The target is the Holliday junction DNA helicase RuvA C-terminal domain-containing protein from Flavobacteriales.

Target (residues unprefixed): MGAKTAQRIIVDLQDKLGKSSDVKISAVVNNKVKDETLSALTMLGFNKNQAEKTVVKILKSNPEINVEQAIKEALKLL

Starting antibody Fv (heavy chain H:, light chain L:, each numbered sequentially): VH: EVQLVESGGGLVKPGGSLRLSCAASGYDFSDYVIHWVRQAPGKGLEWIGYILVKYDITHYNEKFKTRFTISVDKAKNSAYLQMNSLRAEDTAVYYCTRTTEETNGLDYWGQGTLVTVSS VL: DIQMTQSPSSLSASVGDRVTITCRASEDIDNSLAWYQQKPGKVPKLLIYDTSTLHTGVPSRFSGTGSGTDYTLTISSLQPEDVATYFCQQRFTGTWTFGQGTKLEIK

The predicted pose of the binder on its target:
Amino acid sequence: MGAKTAQRIIVDLQDKLGKSSDVKISAVVNNKVKDETLSALTMLGFNKNQAEKTVVKILKSNPEINVEQAIKEALKLL
Amino acid sequence: EVQLVESGGGLVKPGGSLRLSCAASGYDFSDYVIHWVRQAPGKGLEWIGYILVKYDITHYNEKFKTRFTISVDKAKNSAYLQMNSLRAEDTAVYYCTRTTEETNGLDYWGQGTLVTVSS
Amino acid sequence: DIQMTQSPSSLSASVGDRVTITCRASEDIDNSLAWYQQKPGKVPKLLIYDTSTLHTGVPSRFSGTGSGTDYTLTISSLQPEDVATYFCQQRFTGTWTFGQGTKLEIK
């Protein structure tokens, strides 16, 4: 159960994530879109916890959504 | 310091139109929400609507949605309230206000501009 | 639309009195309530946000409580400078609704 097993697990995870750079870019973009969308919704007076749940759901359904559209979609659901 | 200055109020006849301005300074105008609120003489506060400045996203009290339009000019750090088909009941002091992220309440208020709708 | 109803519409009290003002929402607003003070001839000022959090510079004699549909502003010991109209405001659903106001006077 040494370094070889640990290294193989790391390689398998990288492979299952597909393209590490693609996942990294998508995760960074999603975090930025999530944070900006949530900040806007909070300033508009929505409950932070409920708004965050809604934003996460939107991002799961449409990972390529931009902030403006994410806000508009969230406003329909809240 | 944060300042909001309303202007453009005055006397207008029923059925007329008027555009109010809200000049903002002392902060990054695009990062916040601007609200319009009015107060008829001797009466309470009435929320008109807001604009999320960065994205030009508006939302209105249904009472005003068909006659009033909120907009911004980001280059001028200014918000506007276009009021059409004015009635005597629209006579009020009109305020622009801004939220903060800390309170998410109406923390900053201009001094207001008076609109009088009368024959 | 969420309706906000304040009680009483006006009241008169003596310096040192404990004053309570209530605000009822037509539906649960999940503590998304603010209180504003408007002194005569002045612009409104935020007092309390999120039901019970005092805004910076607000005297500790002001307090807020409530949940669901029922909320209360309390002034523990009324001072002369507290003469004002007080407004509650909900912001739960992205529409911002004020109560009709409570005018507070000194006897």

Every structure and every shift in binding here is a prediction, not a measurement.

## Trial 1

In the starting design, H:Thr99 grazes the target's Met43 and L:Thr93 grazes its Phe46. H:T99V + L:T93K: keep or toss, binding-wise?

Either. Predicted binding is about the same, and the start remains the current lead. H:Val99 rests against Met43, while L:Lys93 only brushes Gly45 and Phe46. The added nonpolar contact brings no evident gain in this pairing.

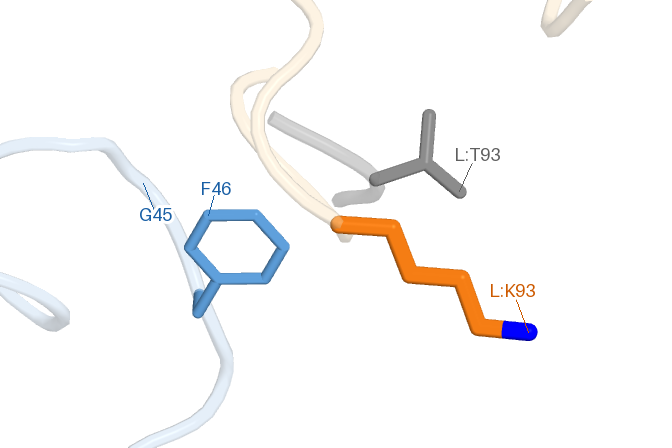
L:T93K beside Gly45 and Phe46, with the old side chain gray, the new one orange and target residues blue. In every panel, a dashed line is a polar contact in that particular model; the text goes by what most predictions agree on, which may be fewer bonds.

## Trial 2

H:Thr99 has only a light touch on Met43, as L:Gly94 has on Leu44 and Phe46. What does H:T99V + L:G94R do to the interaction?

It loosens the predicted interaction. Yet H:Val99 meets Met43, L:Arg94 lies against Phe46 and Leu75, and H:Glu101 gains packing with Ser39. These contacts do not explain the loss.

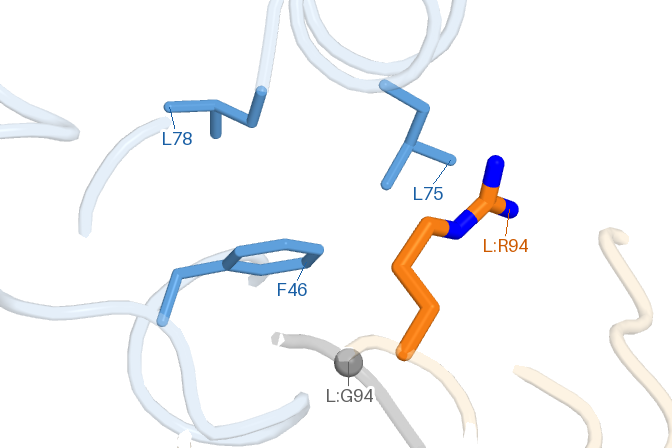
L:G94R with Phe46, Leu75 and Leu78, the old binder laid onto the new pose.

## Trial 3

H:Tyr55, in CDR-H2, covers the helical residues Val67, Glu68 and Ile71. H:Asn104 skims Thr42 and Met43, and L:Thr93 skims Phe46. Where does H:Y55N + H:N104T + L:T93I stand relative to the current lead?

Far behind it in predicted binding. The variant cannot be placed reliably on the target, so its contacts are unknown. Trading a broad aromatic ring for a short amide may strip away important packing, though any of the swaps could contribute.

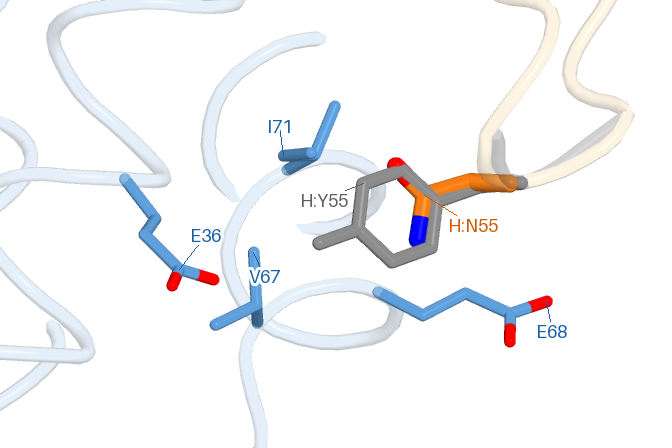
H:Y55N with Glu36, Val67, Glu68 and Ile71, the variant laid onto the earlier design's pose.

## Trial 4

H:Val33, in CDR-H1, sits against Leu44, and L:Asp30, in CDR-L1, hydrogen-bonds to Asn47. Should H:V33I + L:D30G be avoided?

Yes, predicted binding drops sharply. H:Ile33 reaches both Met43 and Leu44, but L:Gly30 makes no lasting contact. The lost hydrogen bond is a plausible cause, although the bulkier isoleucine might also fit less well.

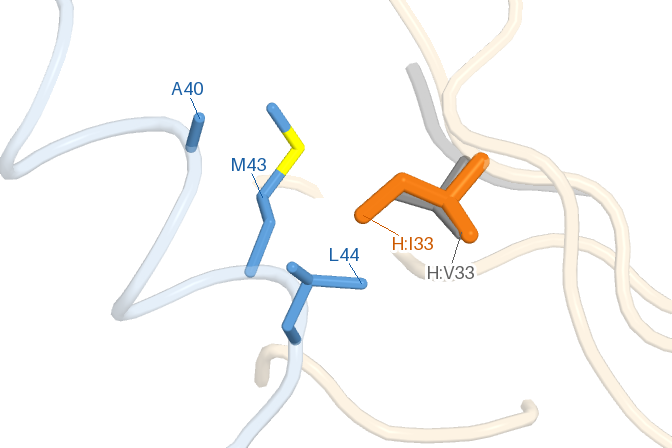
H:V33I beside Ala40, Met43 and Leu44.

## Trial 5

H:Tyr55 lies across Val67, Glu68 and Ile71. In CDR-H3, H:Thr99 just reaches Met43, and H:Asn104 just reaches Thr42 and Met43. H:Y55G + H:T99Y + H:N104D: keep or toss?

Toss; computed binding worsens greatly, and no trustworthy arrangement of the complex emerges. Glycine removes the ring's whole packing surface, while the other swaps put bulk and charge near the nonpolar Met43. Each could hurt.

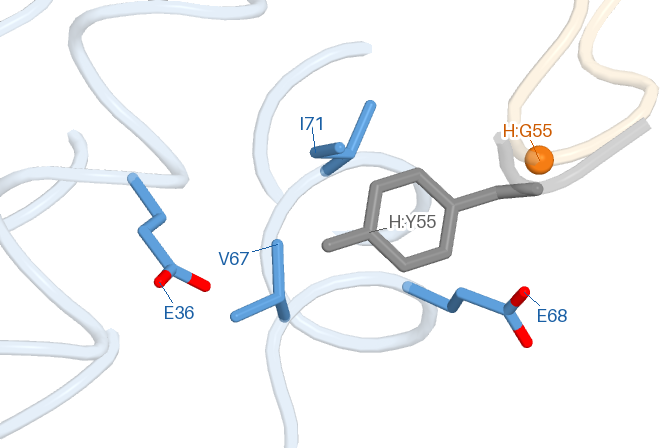
H:Y55G with Glu36, Val67, Glu68 and Ile71.

## Trial 6

H:Tyr32 grazes Met43. In CDR-L3, L:Phe92 brushes Gly45, Phe46, Asn47 and Gln50, and L:Thr93 brushes Phe46. What does H:Y32G + L:F92Y + L:T93K do to the interaction?

It tightens the predicted interaction, and this variant becomes the current lead. L:Lys93 forms a backbone-to-backbone hydrogen bond with Gly45, and L:Arg91 gains a bond to the backbone of Thr42. H:Gly32 and L:Tyr92 touch the target only faintly.

Better backbone pairing by CDR-L3 probably helps. L:T93K made no such bond in trial 1, so its companions here may let the loop settle differently.

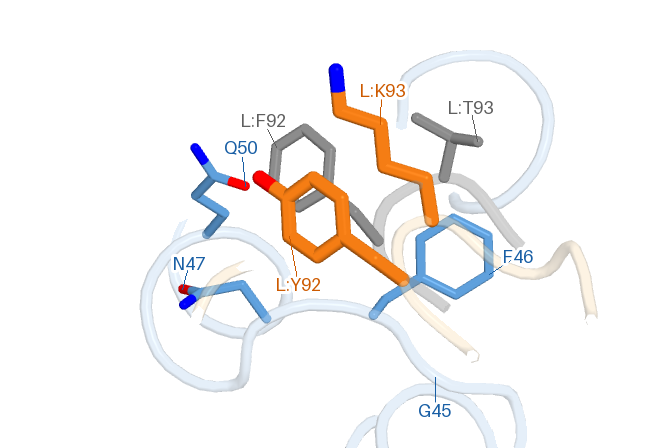
L:F92Y + L:T93K beside Gly45, Phe46, Asn47 and Gln50.

## Trial 7

In the current lead, H:Asn104 has no stable contact, while L:Arg91 hydrogen-bonds to the backbone of Thr42 and Met43. Where does H:N104L + L:R91L stand against that design?

Level with it in predicted binding, so neither swap is carried forward. H:Leu104 nestles against Thr42 and Met43, while L:Leu91 loses the hydrogen bonds and merely skims Leu44 and Gly45. A packing gain may be cancelling a polar loss.

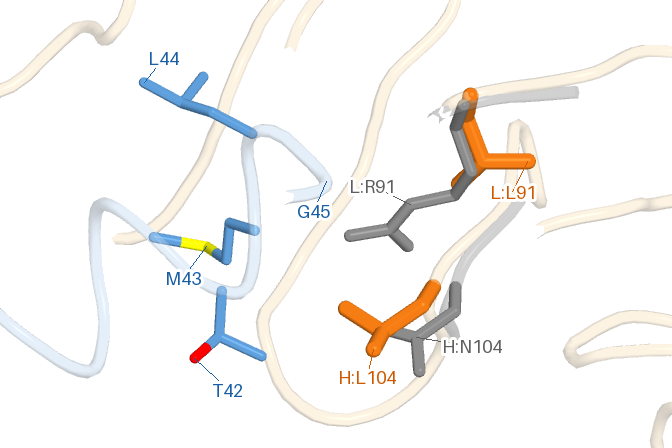
L:R91L + H:N104L with Thr42, Met43, Leu44 and Gly45.

## Trial 8

Here H:Tyr55 hydrogen-bonds to Glu36 as well as covering Val67, Glu68 and Ile71, and L:Arg91 holds the backbone of Thr42 and Met43. Should H:Y55M + L:R91E be avoided?

Yes, modelled binding falls steeply. H:Met55 keeps the packing but loses the Glu36 bond. L:Glu91 rests on Gly45, and L:Gly94 gains a backbone bond to that residue. A carboxylate cannot donate hydrogen bonds to backbone carbonyls as arginine does, which may account for much of the loss.

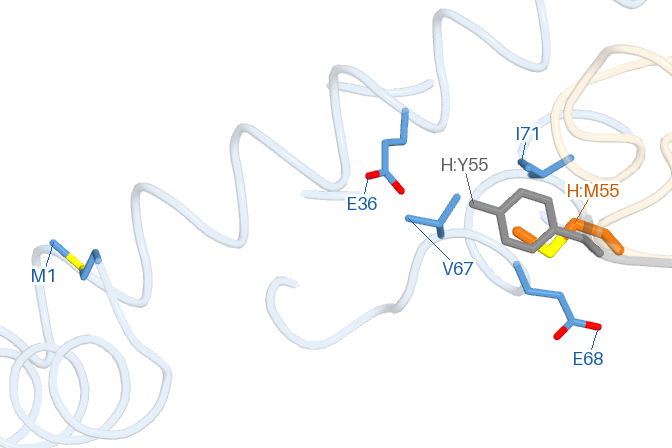
H:Y55M with Met1, Glu36, Val67, Glu68 and Ile71.

## Trial 9

H:Thr99 and H:Thr100 both graze Met43, and L:Arg91 bonds to the backbone of Thr42 and Met43. H:T99V + H:T100S + L:R91L: keep or toss?

Toss; predicted binding worsens. H:Val99 presses against Met43, but H:Ser100 still only grazes it, L:Leu91 hardly reaches Gly45, and H:Leu52 loses its packing with Leu44. The arginine's bonds go as in trial 7, perhaps now without enough compensation.

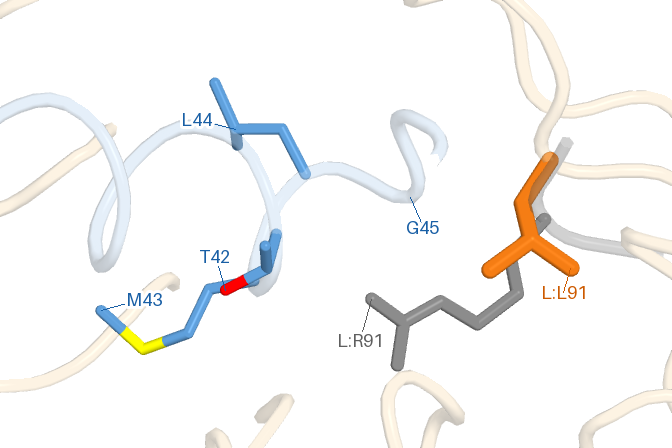
L:R91L beside Thr42, Met43, Leu44 and Gly45.

## Trial 10

H:Asn104 has no steady partner on the target, whereas L:Trp96 leans on Leu44. What does H:N104L + L:W96S do to the interaction?

It tightens the modelled interaction, and both swaps enter the current lead. H:Leu104 fits against Thr42 and Met43, while L:Ser96 makes no lasting contact. L:Gly94 gains a backbone-to-backbone bond with Leu44, and L:Arg91 loses its bond to Thr42.

Leucine plausibly suits the nonpolar surface around Met43, as trial 7 hinted. Removing the large tryptophan may also let CDR-L3 shift, so neither swap can take sole credit.

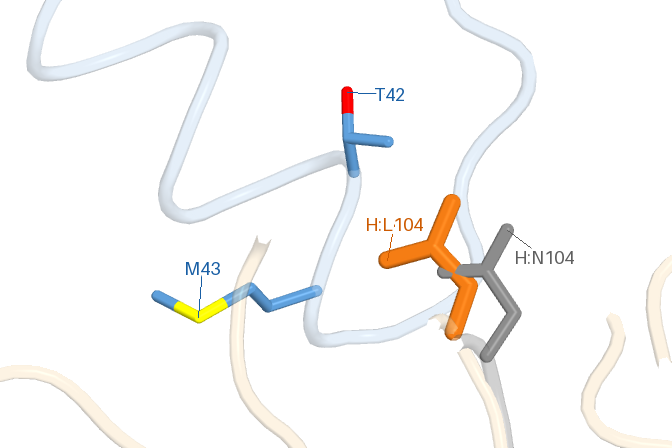
H:N104L beside Thr42 and Met43.

## Trial 11

H:Val33 now sits against Met43 and Leu44, and H:Thr99 against Met43. Where does H:V33S + H:T99S stand relative to the current lead?

Far behind, by prediction. Both serines only brush Met43, and H:Glu101 loses its packing there too. Serine offers less carbon surface than valine or threonine, so the swaps probably open up the snug enclosure around the methionine.

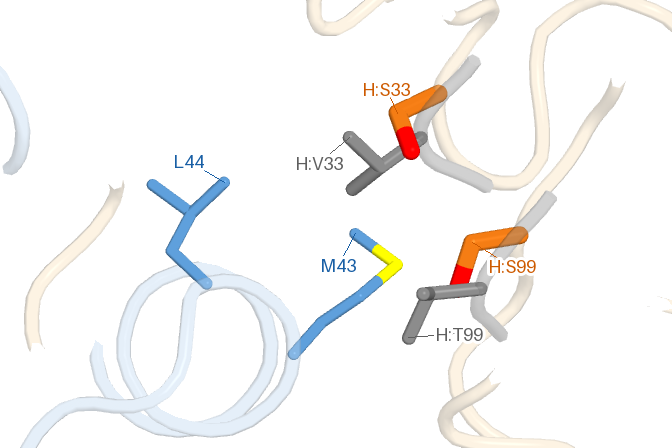
H:V33S + H:T99S with Met43 and Leu44.

## Trial 12

H:Leu52 rests on Ala40 and Ile71, L:Arg91 bonds to the Met43 backbone, and L:Tyr92 skims Gly45. Should H:L52S + L:R91S + L:Y92G be avoided?

Yes, predicted binding drops a long way. L:Gly92 gains backbone bonds with Gly45 and Asn47, but both serines make only glancing contact. H:Leu104 loses its packing with Thr42, L:Lys93 its packing with Phe46, and L:Gly94 its bond to Leu44. These widespread losses seem to outweigh the new bonds.

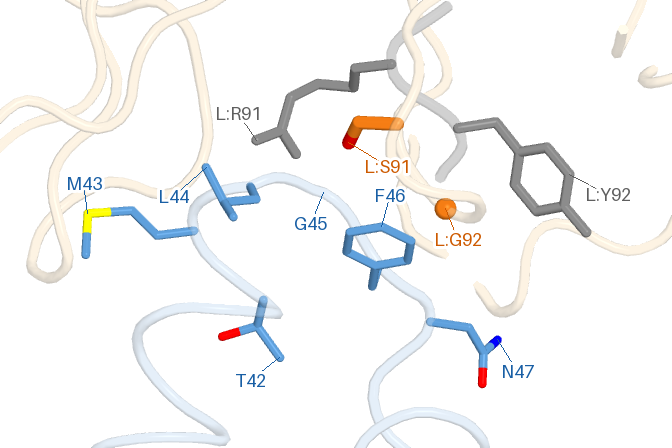
L:R91S + L:Y92G along the target from Thr42 to Asn47.

## Trial 13

H:Tyr55 covers Val67, Glu68 and Ile71, and L:Gly94 pairs with the Leu44 backbone. H:Y55M + L:G94N: keep or toss?

Either. Computed binding is essentially unaffected, and the current lead stays. H:Met55 holds Val67 and Glu68 but not Ile71, while L:Asn94 preserves the backbone bond and adds packing with Phe46. Both swaps may be tolerated, or a small gain may offset a small loss.

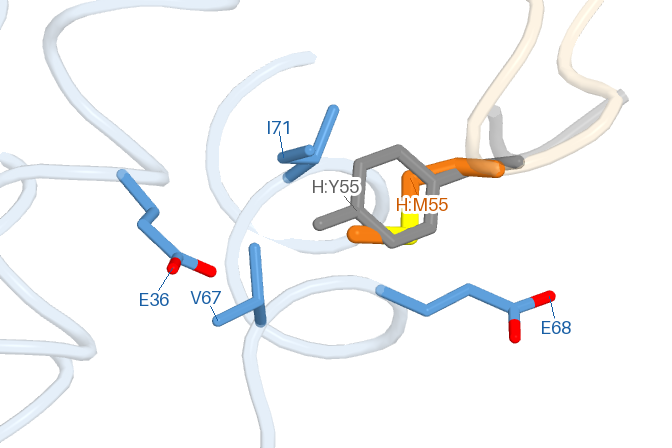
H:Y55M beside Glu36, Val67, Glu68 and Ile71.

## Trial 14

H:Leu104 lies against Thr42 and Met43, and L:Tyr92 lightly touches Gly45. What does H:L104A + L:Y92I do to the interaction?

It loosens the predicted interaction. H:Ala104 has no steady contact, while L:Ile92 skims Gly45 much as tyrosine did. The likelier cause is that alanine is too short to reach the surface that leucine covered.

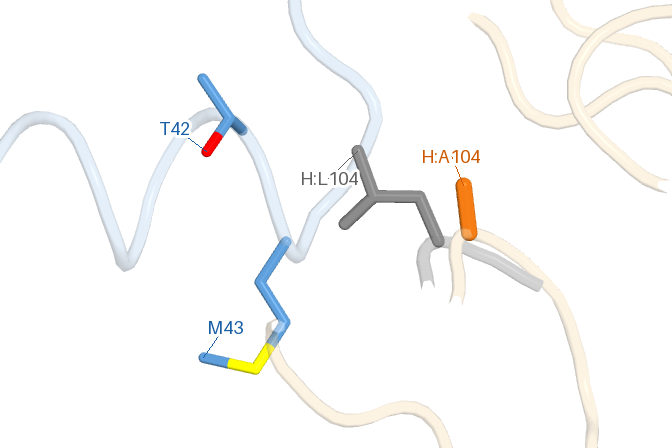
H:L104A with Thr42 and Met43.

## Trial 15

L:Arg91, L:Lys93 and L:Gly94 hydrogen-bond to the backbone of Met43, Gly45 and Leu44 respectively, and L:Lys93 also leans on Phe46. Where does L:R91I + L:K93F + L:G94L stand against the current lead?

Far behind in modelled binding. All of those hydrogen bonds disappear. L:Leu94 meets Phe46, but L:Ile91 and L:Phe93 only graze the target. Greasy side chains appear to be a poor exchange for polar pairing with this stretch of backbone.

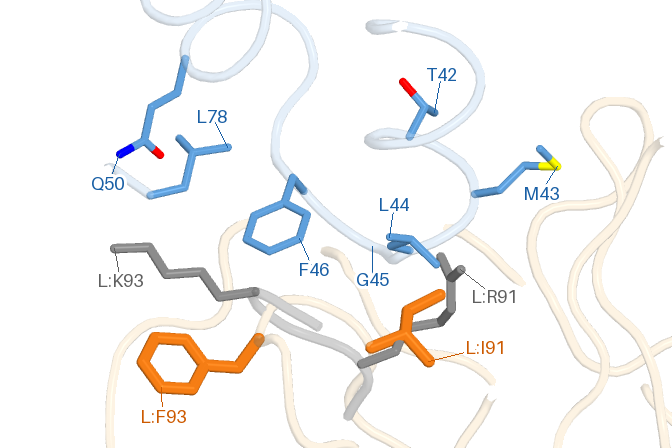
L:K93F + L:R91I with Thr42 through Phe46, Gln50 and Leu78.

## Trial 16

H:Tyr55 spans Val67, Glu68 and Ile71, and L:Arg91 holds the Met43 backbone. Should H:Y55M + L:R91K be avoided?

Yes, binding is predicted to drop. H:Met55 contacts Val67 and Glu68, as in the neutral trial 13, while L:Lys91 rests on Gly45 without the hydrogen bond. This suggests that positive charge alone cannot replace the reach and bonding geometry of arginine, although the methionine may share the blame.

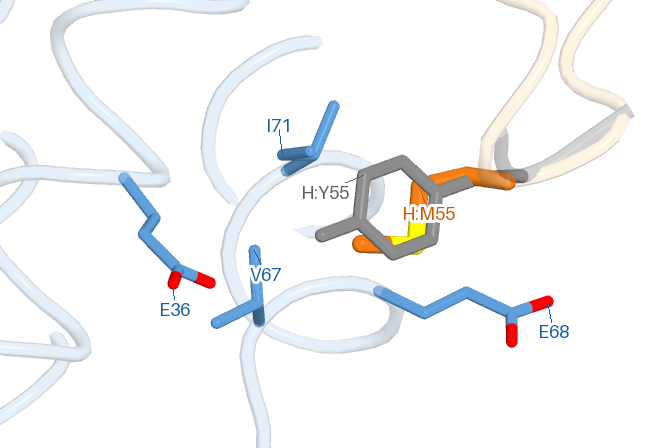
H:Y55M near Glu36, Val67, Glu68 and Ile71.

## Trial 17

L:Tyr92 brushes Gly45, while L:Lys93 pairs with the Gly45 backbone and lies along Phe46. L:Y92F + L:K93R: keep or toss?

Either. Predicted binding holds, and the current lead is unchanged. L:Phe92 still brushes Gly45, and L:Arg93 keeps the lysine's contacts while adding a hydrogen bond to the Leu78 backbone. That bond, at the very end of the target chain, may do little more than replace one to water.

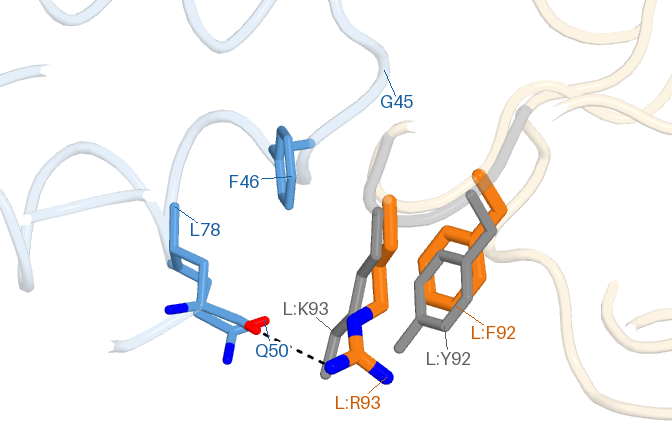
L:K93R + L:Y92F with Gly45, Phe46, Gln50 and Leu78.

## Trial 18

H:Val33 presses on Met43 and Leu44, and H:Leu52 on Ala40 and Ile71. What does H:V33I + H:L52N do to the interaction?

It greatly loosens the predicted interaction, leaving the complex too uncertain for contacts to be read. A polar asparagine probably suits Ala40 and Ile71 poorly. H:V33I also featured in the large loss of trial 4, but is never tested alone.

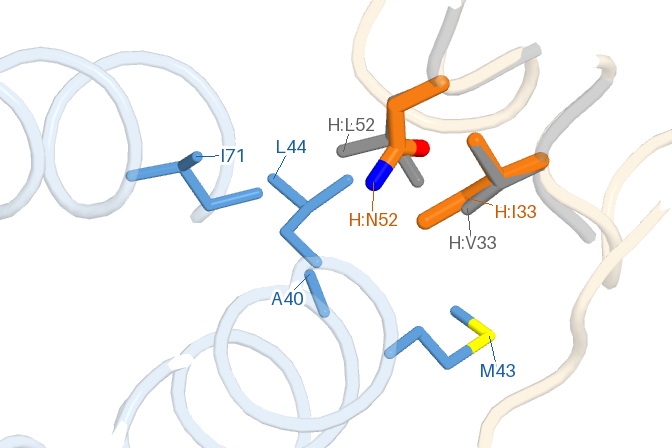
H:L52N + H:V33I with Ala40, Met43, Leu44 and Ile71, the variant laid onto the earlier design's pose.

## What this target wants

The best design comes from trial 10. It carries H:Y32G + H:N104L + L:F92Y + L:T93K + L:W96S, has a confidently modelled interface, and is predicted to bind far better than the start.

Final sequence: VH: EVQLVESGGGLVKPGGSLRLSCAASGYDFSDGVIHWVRQAPGKGLEWIGYILVKYDITHYNEKFKTRFTISVDKAKNSAYLQMNSLRAEDTAVYYCTRTTEETLGLDYWGQGTLVTVSS VL: DIQMTQSPSSLSASVGDRVTITCRASEDIDNSLAWYQQKPGKVPKLLIYDTSTLHTGVPSRFSGTGSGTDYTLTISSLQPEDVATYFCQQRYKGTSTFGQGTKLEIK

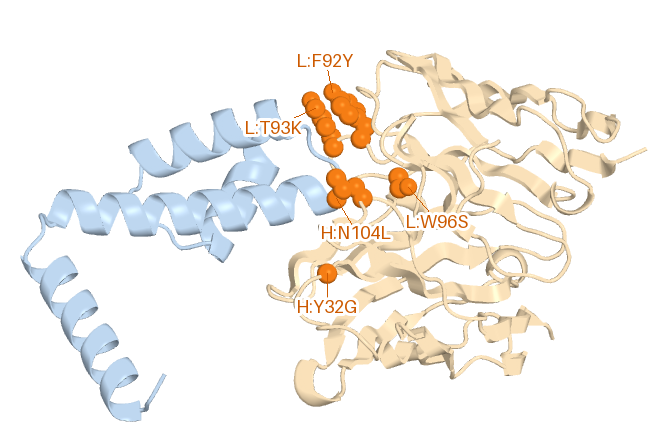
The whole final complex, target pale blue and binder pale orange, with side chains that differ from the start as orange spheres.

The predictions favor close, largely nonpolar packing on the target's helices. H:Val33, H:Tyr50, H:Thr99 and H:Leu104 surround Met43 and Leu44, while H:Glu101 adds packing with Met43 and a hydrogen bond to Ser39. H:Leu52, H:Tyr55 and H:Ile57 gather around Ile71, with position H:55 apparently needing a large side chain, ideally the tyrosine.

From Met43 into the following loop, the predictions favor hydrogen bonds: L:Arg91 to the Met43 backbone, the backbones of L:Gly94 and L:Lys93 to Leu44 and Gly45, and L:Asp30 to Asn47. There appears to be room for phenylalanine at L:92, arginine at L:93 and asparagine at L:94.

Because the swaps always come in groups, each preference is an inference. On that footing, the predictions argue against small or polar replacements at H:33, H:52 and H:55, against shortening H:Leu104, and against giving up L:Arg91, L:Asp30 or the backbone pairing of CDR-L3, even when new contacts appear in exchange.